# Tuning a nanobody against a bacterial DUF4160 protein

The starting design is a nanobody that sets all three binding loops against its target, a bacterial DUF4160 domain-containing protein.

Target sequence: MTVHQPVHPEWSLEAENELFEMANLYPRDTGLPMTVWVSPRGNARHDVRVKVCRPHGDRMIVEDTAVVGVRPEPRVIEGPLATADFHRVAAWIRLNEAALVGYWDGDLSTGQFVRALQTV

Starting nanobody: QVQLVESGGGLVQAGGSLRLSCAASGSTDGIFQRGWYRQAPGKQRELVAAIDWKDRTKYADSVKGRFTISRDNAKNTVYLQMNSLKPGDTAVYYCNLVKNEDFRPVSYWGQGTQVTVSS

Folding the sequences together gives this model.
């Protein structure tokens, strides 16, 4: 399980930016064939979504991604995403909807979110 | 991109008050946190106050009870109300904004505003 730490310039101390984190989830964390990213809402005007690395493996290729919505049902928001991969991601999303929403809403810390995840 | 502009710094007598403002412009979606840092000559930059998207706050111990961070989302502006100022509060104050850019946290910084507290 990998937690993406905030970006810190040269002045950064460990206590800075303790108020938020983001999560990078690798295949070993999810049972999916690719890396996915999730974040809290912040001041976003859209609903919770998952960013998906199209290439399989532990890769973090930010230029080659899709975005999948969580509710009311999983759907591709920004694609394309191969049909088989969408079905895998959608299954993982349905299994973990409560945790994803809780993290988005700020009700779960990153650690609590990670411990709540179930693999597919 | 985001640009941050601080204002409100200056010279003030010990015991006095100042209110710093930091206006954000540009792409302001995905903001997680706003904050104020300060740096005195010869010292490392330190956190003064931060406020996150759920209005949770954090303060340096040295300013608790004297400084208050707040924000006005309609104006994309954060404020630092500084009361009971001491000479030790003299520093350049920088505002900070952390946002999600492509599912990565990215920090933006203002140019800094000088606060000088005379005894």
């Amino acid at each position: 399980m990998t937690v993406h730490q905030p970006v810190h310039p040269e002045w950064s101390l460990e206590a800075e930016n303790e108020l938020f984190e983001m999560a990078n989830l690798y295949p070993r964390d999810t049972g999916l064939p690719m890396t996915v990213w999730v974040s809290p809402r912040g001041n976003a005007r859209h609903d919770v979504r998952v960013k998906v690395c199209r290439p399989h493996g532990d890769r973090m290729i930010v230029e080659d991604t899709a975005v999948v919505g969580v509710r009311p049902e999983p759907r591709v928001i920004e694609g394309p995403l191969a049909t088989a991969d969408f079905h895998r991601v959608a299954a993982w999303i349905r299994l973990n909807e409560a945790a994803l929403v809780g993290y988005w809403d700020g009700d779960l810390s990153t650690g609590q979110f990670v411990r709540a995840l179930q693999t597919v | 991109q985001v640009q941050l502009v601080e204002s409100g710094g200056g010279l003030v007598q010990a015991g006095g008050s100042l209110r710093l403002s930091c206006a954000a412009s540009g792409s302001t979606d995905g903001i997680f946190q706003r904050g104020w840092y300060r740096q005195a000559p010869g010292k490392q930059r330190e956190l003064v106050a931060a406020i996150d998207w759920k209005d949770r706050t954090k303060y340096a111990d040295s300013v608790k009870g004297r400084f208050t961070i707040s924000r006005d989302n309609a104006k994309n502006t954060v404020y630092l109300q500084m009361n009971s100022l001491k000479p030790g509060d003299t520093a350049v104050y920088y505002c900070n904004l952390v946002k999600n850019e492509d599912f990565r946290p990215v920090s933006y910084w203002g140019q800094g505003t000088q606060v000088t507290v005379s005894s």

Numbering is sequential along each chain, not by an antibody scheme. CDR1 lies along the target's Asn43 loop and over its Leu19 and Phe20. CDR2 reaches target Asp105 to Asp107, while CDR3 meets target Met22 and the strands bearing Trp37 and Lys51.

Every structure and binding effect here is a computational prediction, not a measurement. Each round makes one replacement in the incumbent, the best binder so far.

## Round 1: Arg104Leu

Problem: Binder Arg104, in CDR3, only grazes target Met22 and Val62. How does Arg104Leu alter the predicted interaction?

Solution: It is greatly enhanced, and this variant becomes the incumbent. Leucine merely brushes Met22, but the pose shifts and binder Phe103 gains contact with target Arg49. Shedding a long, charged side chain may let the loop settle better.

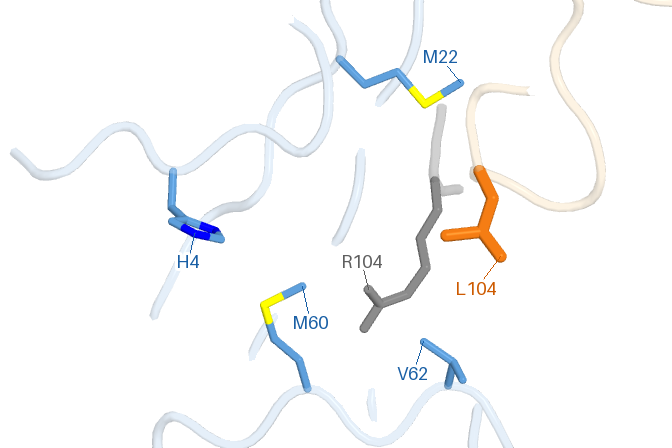
Arg104Leu near target Met22 and Val62, with the old side chain gray, the new one orange and target residues blue. The close-ups each come from a single predicted structure, whose polar contacts are dashed; some don't hold up in repeat predictions, and the text doesn't count them.

## Round 2: Ser107Phe

Problem: Binder Ser107, in CDR3, has no lasting target contact. Is Ser107Phe predicted to help or hurt?

Solution: It hurts, so serine stays. The ring rests on target Pro6, and binder Lys58 reaches target Leu19, but these added contacts do not explain the decline.

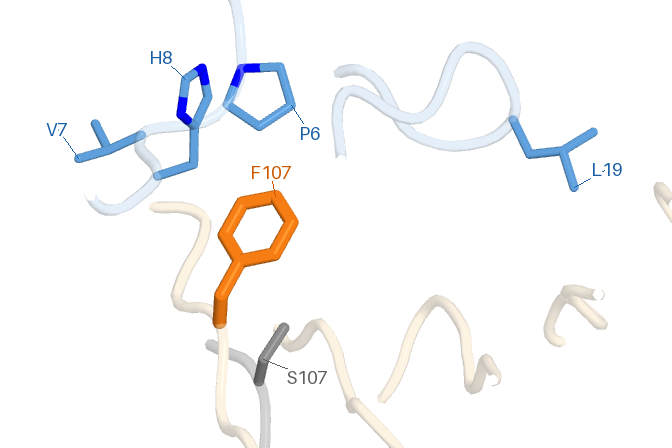
Ser107Phe with target Pro6, Val7 and His8.

## Round 3: Pro105Glu

Problem: Binder Pro105, in CDR3, sits against target Pro6, Phe20 and Met22. What affinity change is expected from Pro105Glu?

Solution: None to speak of, and proline is retained. The pose moves, leaving glutamate in faint contact with target Phe20, Glu21 and Met22. Proline's packing appears dispensable.

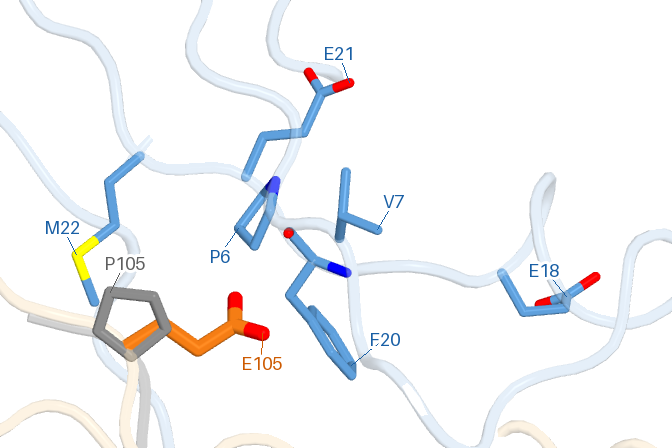
Pro105Glu with target Phe20, Glu21 and Met22.

## Round 4: Asp52Asn

Problem: In the incumbent, CDR2's Asp52 makes no consistent target contact. Predicted gain, loss or no change from Asp52Asn?

Solution: Gain, and the replacement is carried forward. Asparagine touches target Leu19 and hydrogen-bonds to its backbone. Binder Gln33 gains backbone bonds to target Asn17 and Leu19 and contact with Phe20, although binder Arg56 loses its bond to target Gly106. A neutral amide, able to donate hydrogen bonds, probably suits this stretch better than a carboxylate.

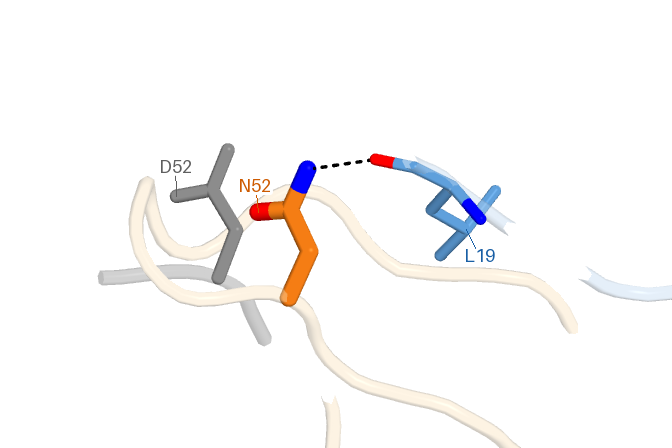
Asp52Asn beside target Leu19.

## Round 5: Gln33Leu

Problem: Binder Gln33, in CDR1, hydrogen-bonds to the backbone of target Asn17 and Leu19 and lies against Glu18, Leu19 and Phe20. Does Gln33Leu improve predicted binding?

Solution: No, it is a regression and is dropped. Leucine keeps only the Leu19 packing, and binder Tyr37 and Leu47 lose target Asn17. The likely cause is that a hydrocarbon side chain cannot replace the amide's hydrogen bonds.

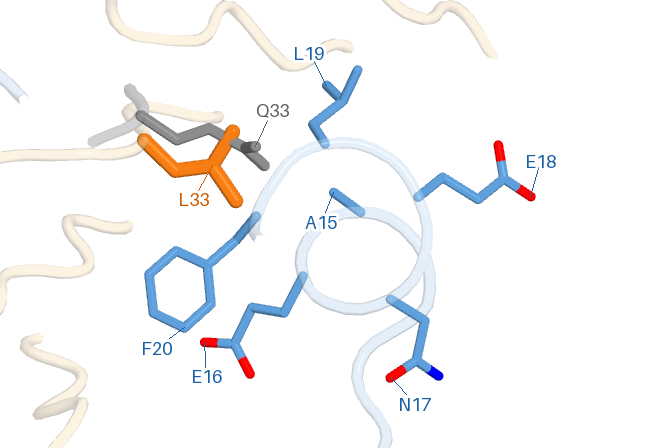
Gln33Leu with target Asn17, Glu18, Leu19 and Phe20.

## Round 6: Phe32Leu

Problem: Binder Phe32, in CDR1, contacts target Phe20, Met22, Pro40 and Gly42. State how Phe32Leu alters the modelled interaction.

Solution: It is enhanced, giving a new incumbent. Leucine retains Phe20 and Pro40, while binder Asn100 picks up Met22. Binder Tyr37 loses its bond to target Asn17, but binder Asp102 no longer sits near the like-charged target Glu78. The smaller hydrophobic side chain may fit this patch more comfortably.

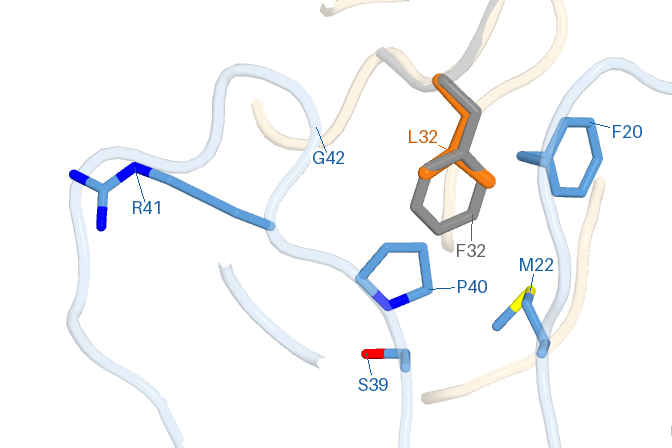
Phe32Leu among target Phe20, Met22, Pro40 and Gly42.

## Round 7: Ile31Leu

Problem: Binder Ile31, in CDR1, rests on target Asn43 and hydrogen-bonds to it through its own backbone. Does Ile31Leu help or hurt in the model?

Solution: It hurts, and isoleucine remains. The Asn43 contacts survive, but binder Asp29 loses target Ala44, and the framework's Tyr37 and Arg45 lose target Leu13. Isoleucine's branching close to the backbone may help shape the loop.

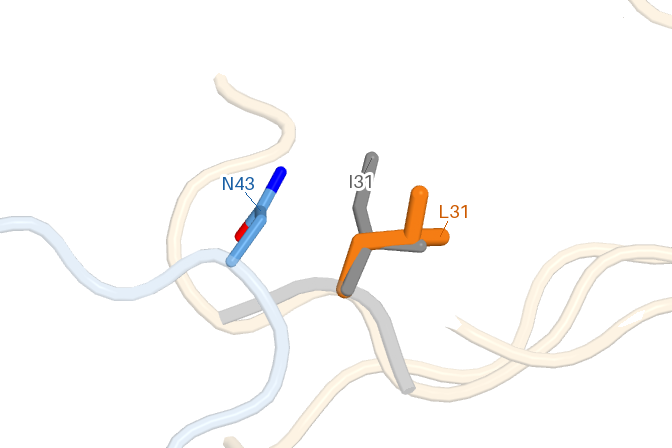
Ile31Leu beside target Asn43.

## Round 8: Lys54Arg

Problem: Binder Lys54, in CDR2, hydrogen-bonds to target Asp105's backbone and forms a salt bridge with Asp107. What is the expected affinity change for Lys54Arg?

Solution: Essentially none, so lysine stays. Arginine preserves both interactions and adds packing and a backbone bond at target Gly106. Either positive side chain seems to satisfy this acidic spot.

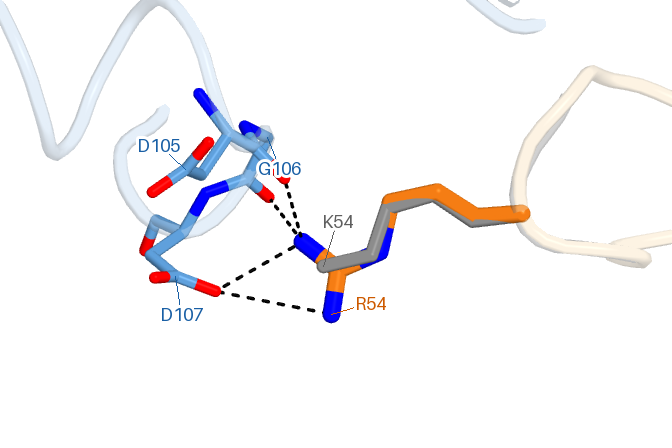
Lys54Arg with target Asp105, Gly106 and Asp107.

## Round 9: Gln33Leu

Problem: Now next to Leu32, binder Gln33 still engages target Asn17 through Phe20. Gain, loss or no change in predicted binding from Gln33Leu here?

Solution: Loss, and glutamine is kept. Leucine again touches only Leu19. The pose shifts, pairing binder Lys58 with target Glu18 but costing framework contacts with target Leu13 and Asn17. The missing backbone bonds remain the likely cause.

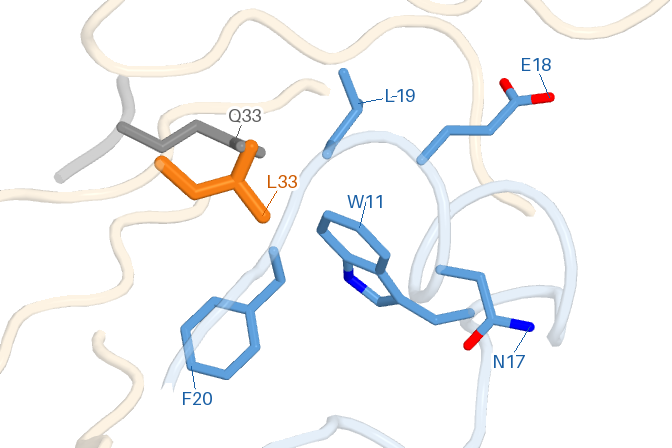
Gln33Leu with target Trp11 and Asn17 through Phe20.

## Round 10: Gln33Arg

Problem: Binder Gln33 bonds to the backbone of target Asn17 and Leu19. Is Gln33Arg a predicted improvement?

Solution: No, it is a severe regression and is discarded. Arginine contacts only Leu19, binder Leu32 trades target Phe20 for Met22, and the framework leaves target Leu13. Since arginine can also donate hydrogen bonds, glutamine's size and geometry probably matter as well as its polarity.

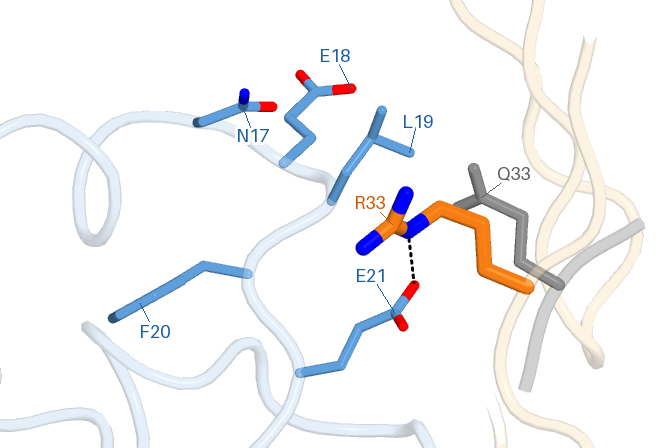
Gln33Arg with target Asn17 through Glu21.

## Round 11: Leu104Pro

Problem: Binder Leu104, in CDR3, just skims target Val7 and Met22. How does Leu104Pro alter the computed interaction?

Solution: It is sharply diminished, so leucine stays. Proline meets target Val62, and binder Asn100 bonds to the backbone of target Pro40 and Arg41, but binder Lys54 loses target Asp105 and Asp107. Proline's constrained backbone may bend CDR3 and disturb the wider fit.

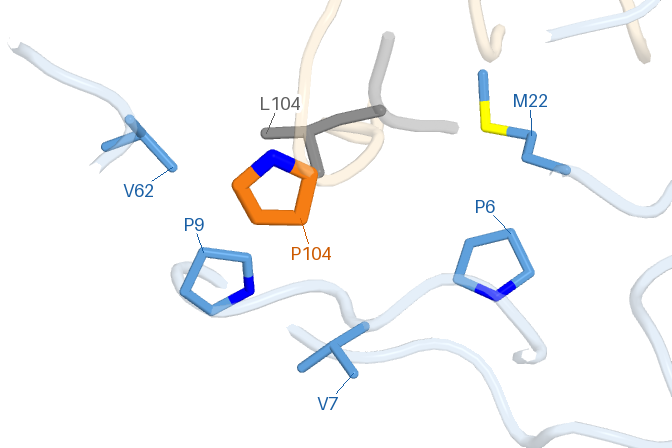
Leu104Pro near target Val7, Met22 and Val62.

## Round 12: Asn100Phe

Problem: Binder Asn100, in CDR3, touches target Met22 and hydrogen-bonds to Ser39. Is Asn100Phe expected to help or hurt?

Solution: It hurts badly and is not kept. The complex cannot be modelled with confidence, so no new contacts can be trusted. The ring may be too bulky, and it cannot supply the Ser39 bond.

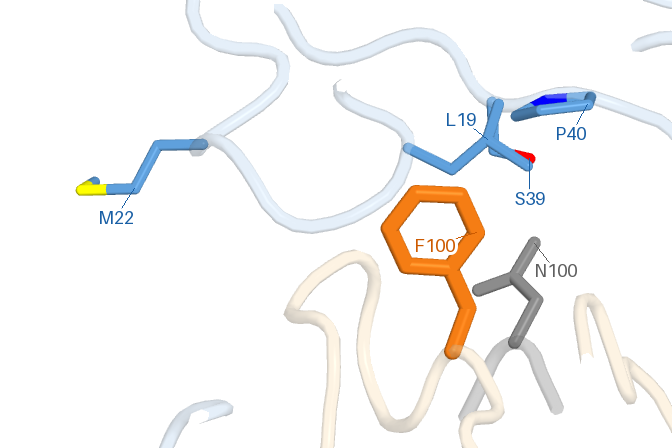
Asn100Phe with target Met22, Ser39 and Pro40.

## Round 13: Asp102Ser

Problem: Binder Asp102, in CDR3, holds target Lys51 by a salt bridge and a backbone hydrogen bond. What affinity change is expected from Asp102Ser?

Solution: A large decrease, so aspartate remains. The binder repositions, with serine's backbone bonding to target Asn24 instead, and contacts with target Leu13 and Glu14 disappear. The charge pair probably anchors CDR3.

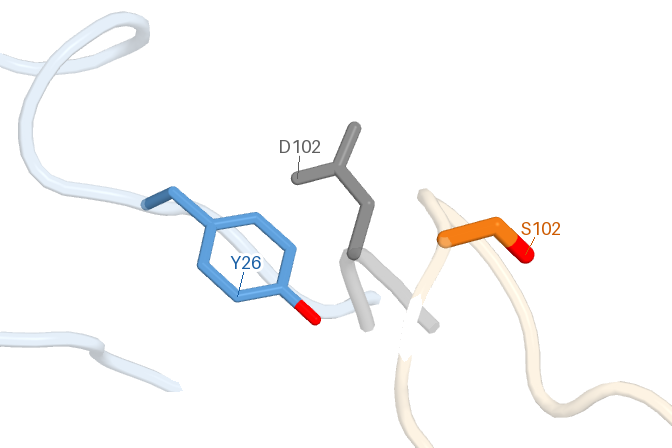
Asp102Ser near target Tyr26, with the old binder superposed on the new pose.

## Round 14: Ile31His

Problem: Binder Ile31 lies against target Asn43, its backbone hydrogen-bonded to that residue. Predicted gain, loss or no change from Ile31His?

Solution: A heavy loss, and the incumbent stands. No reliable binding arrangement emerges. Together with the leucine result, this suggests that the position needs isoleucine's particular shape.

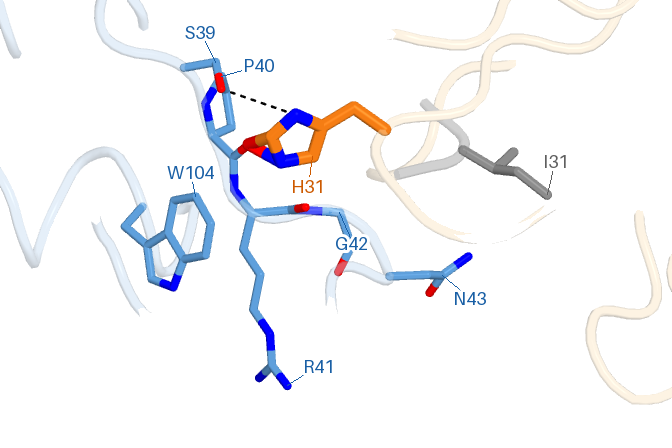
Ile31His with target Ser39 through Asn43 and Trp104.

## Round 15: Gly30Lys

Problem: Binder Gly30, in CDR1, makes a backbone hydrogen bond to target Asn43. Does Gly30Lys improve predicted binding?

Solution: No, it is about level, and glycine stays. Lysine keeps the bond and touches target Ala44, while binder Asp29 loses target Ala44 and Arg45. These changes may cancel.

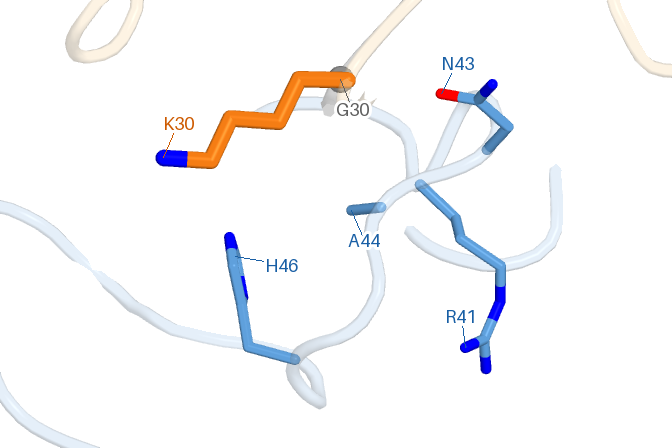
Gly30Lys with target Asn43, Ala44 and His46.

## Round 16: Gly30Leu

Problem: Binder Gly30 meets target Asn43 through backbone alone. State how Gly30Leu alters the predicted interaction.

Solution: It leaves it about the same and is not adopted. Leucine keeps the bond and reaches target Ala44 and His46, but binder Asp29 again loses its contacts, and binder Ser107 its bond to target Glu14. The backbone seems to matter more here than the side chain.

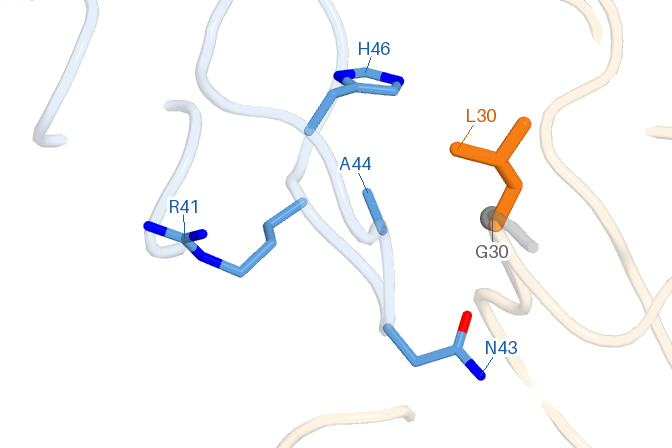
Gly30Leu with target Asn43, Ala44 and His46.

## Round 17: Asn100Tyr

Problem: Binder Asn100 sits on target Met22 while bonding to Ser39. Does Asn100Tyr help or hurt predicted binding?

Solution: It hurts greatly, so asparagine is retained. Tyrosine keeps Met22 but bonds to target Arg41's backbone in place of Ser39, and binder Lys54 loses its salt bridge to target Asp107. As with phenylalanine, an aromatic ring seems too large for the site.

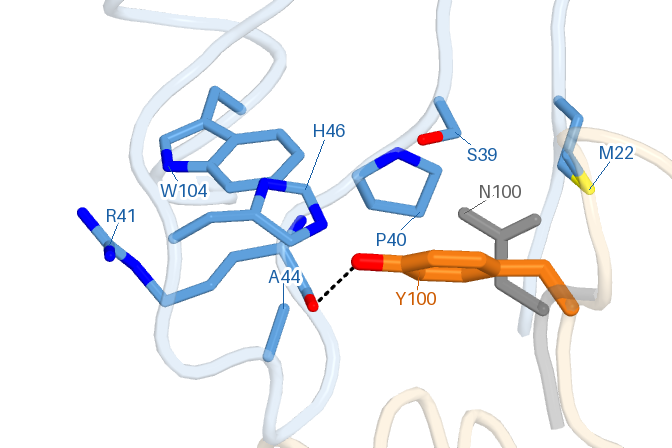
Asn100Tyr with target Met22, Ser39 and Arg41.

## What the target wants from a binder

The best design combines Arg104Leu, Asp52Asn and Phe32Leu. It is predicted to bind far better than the start, with a confidently modelled interface.

Final nanobody: QVQLVESGGGLVQAGGSLRLSCAASGSTDGILQRGWYRQAPGKQRELVAAINWKDRTKYADSVKGRFTISRDNAKNTVYLQMNSLKPGDTAVYYCNLVKNEDFLPVSYWGQGTQVTVSS

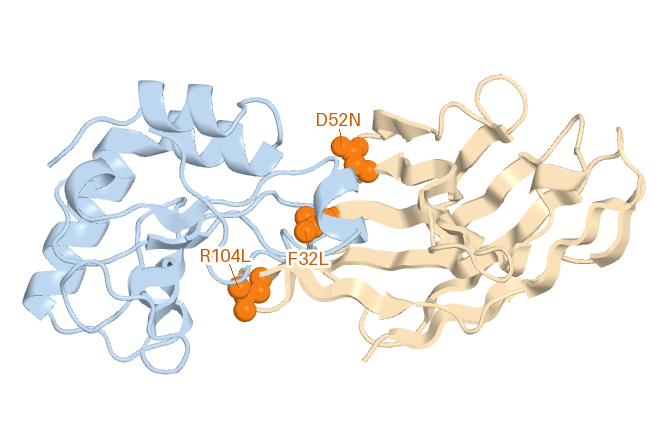
The final complex, with the target pale blue, the binder pale orange and side chains that differ from the start as orange spheres.

The predictions favor amides at binder positions 33 and 52, where glutamine and asparagine bond to the target's Asn17 to Leu19 backbone. They favor leucine at 32 against target Phe20 and Pro40, isoleucine at 31 against Asn43, and asparagine at 100 beside Ser39. Charges should be complementary, with aspartate at 102 for target Lys51 and lysine or arginine at 54 for Asp107. Leucine is preferred at 104, though it scarcely touches the target. Binder Trp53 and Phe103 pack broadly but were never varied, while positions 30 and 105 tolerate the replacements tried.

The predictions disfavor aromatic rings at binder positions 100 and 107, leucine or histidine at 31, leucine or arginine at 33, serine at 102 and proline at 104. Preserving the polar anchors and loop shape appears to count for more than adding contacts.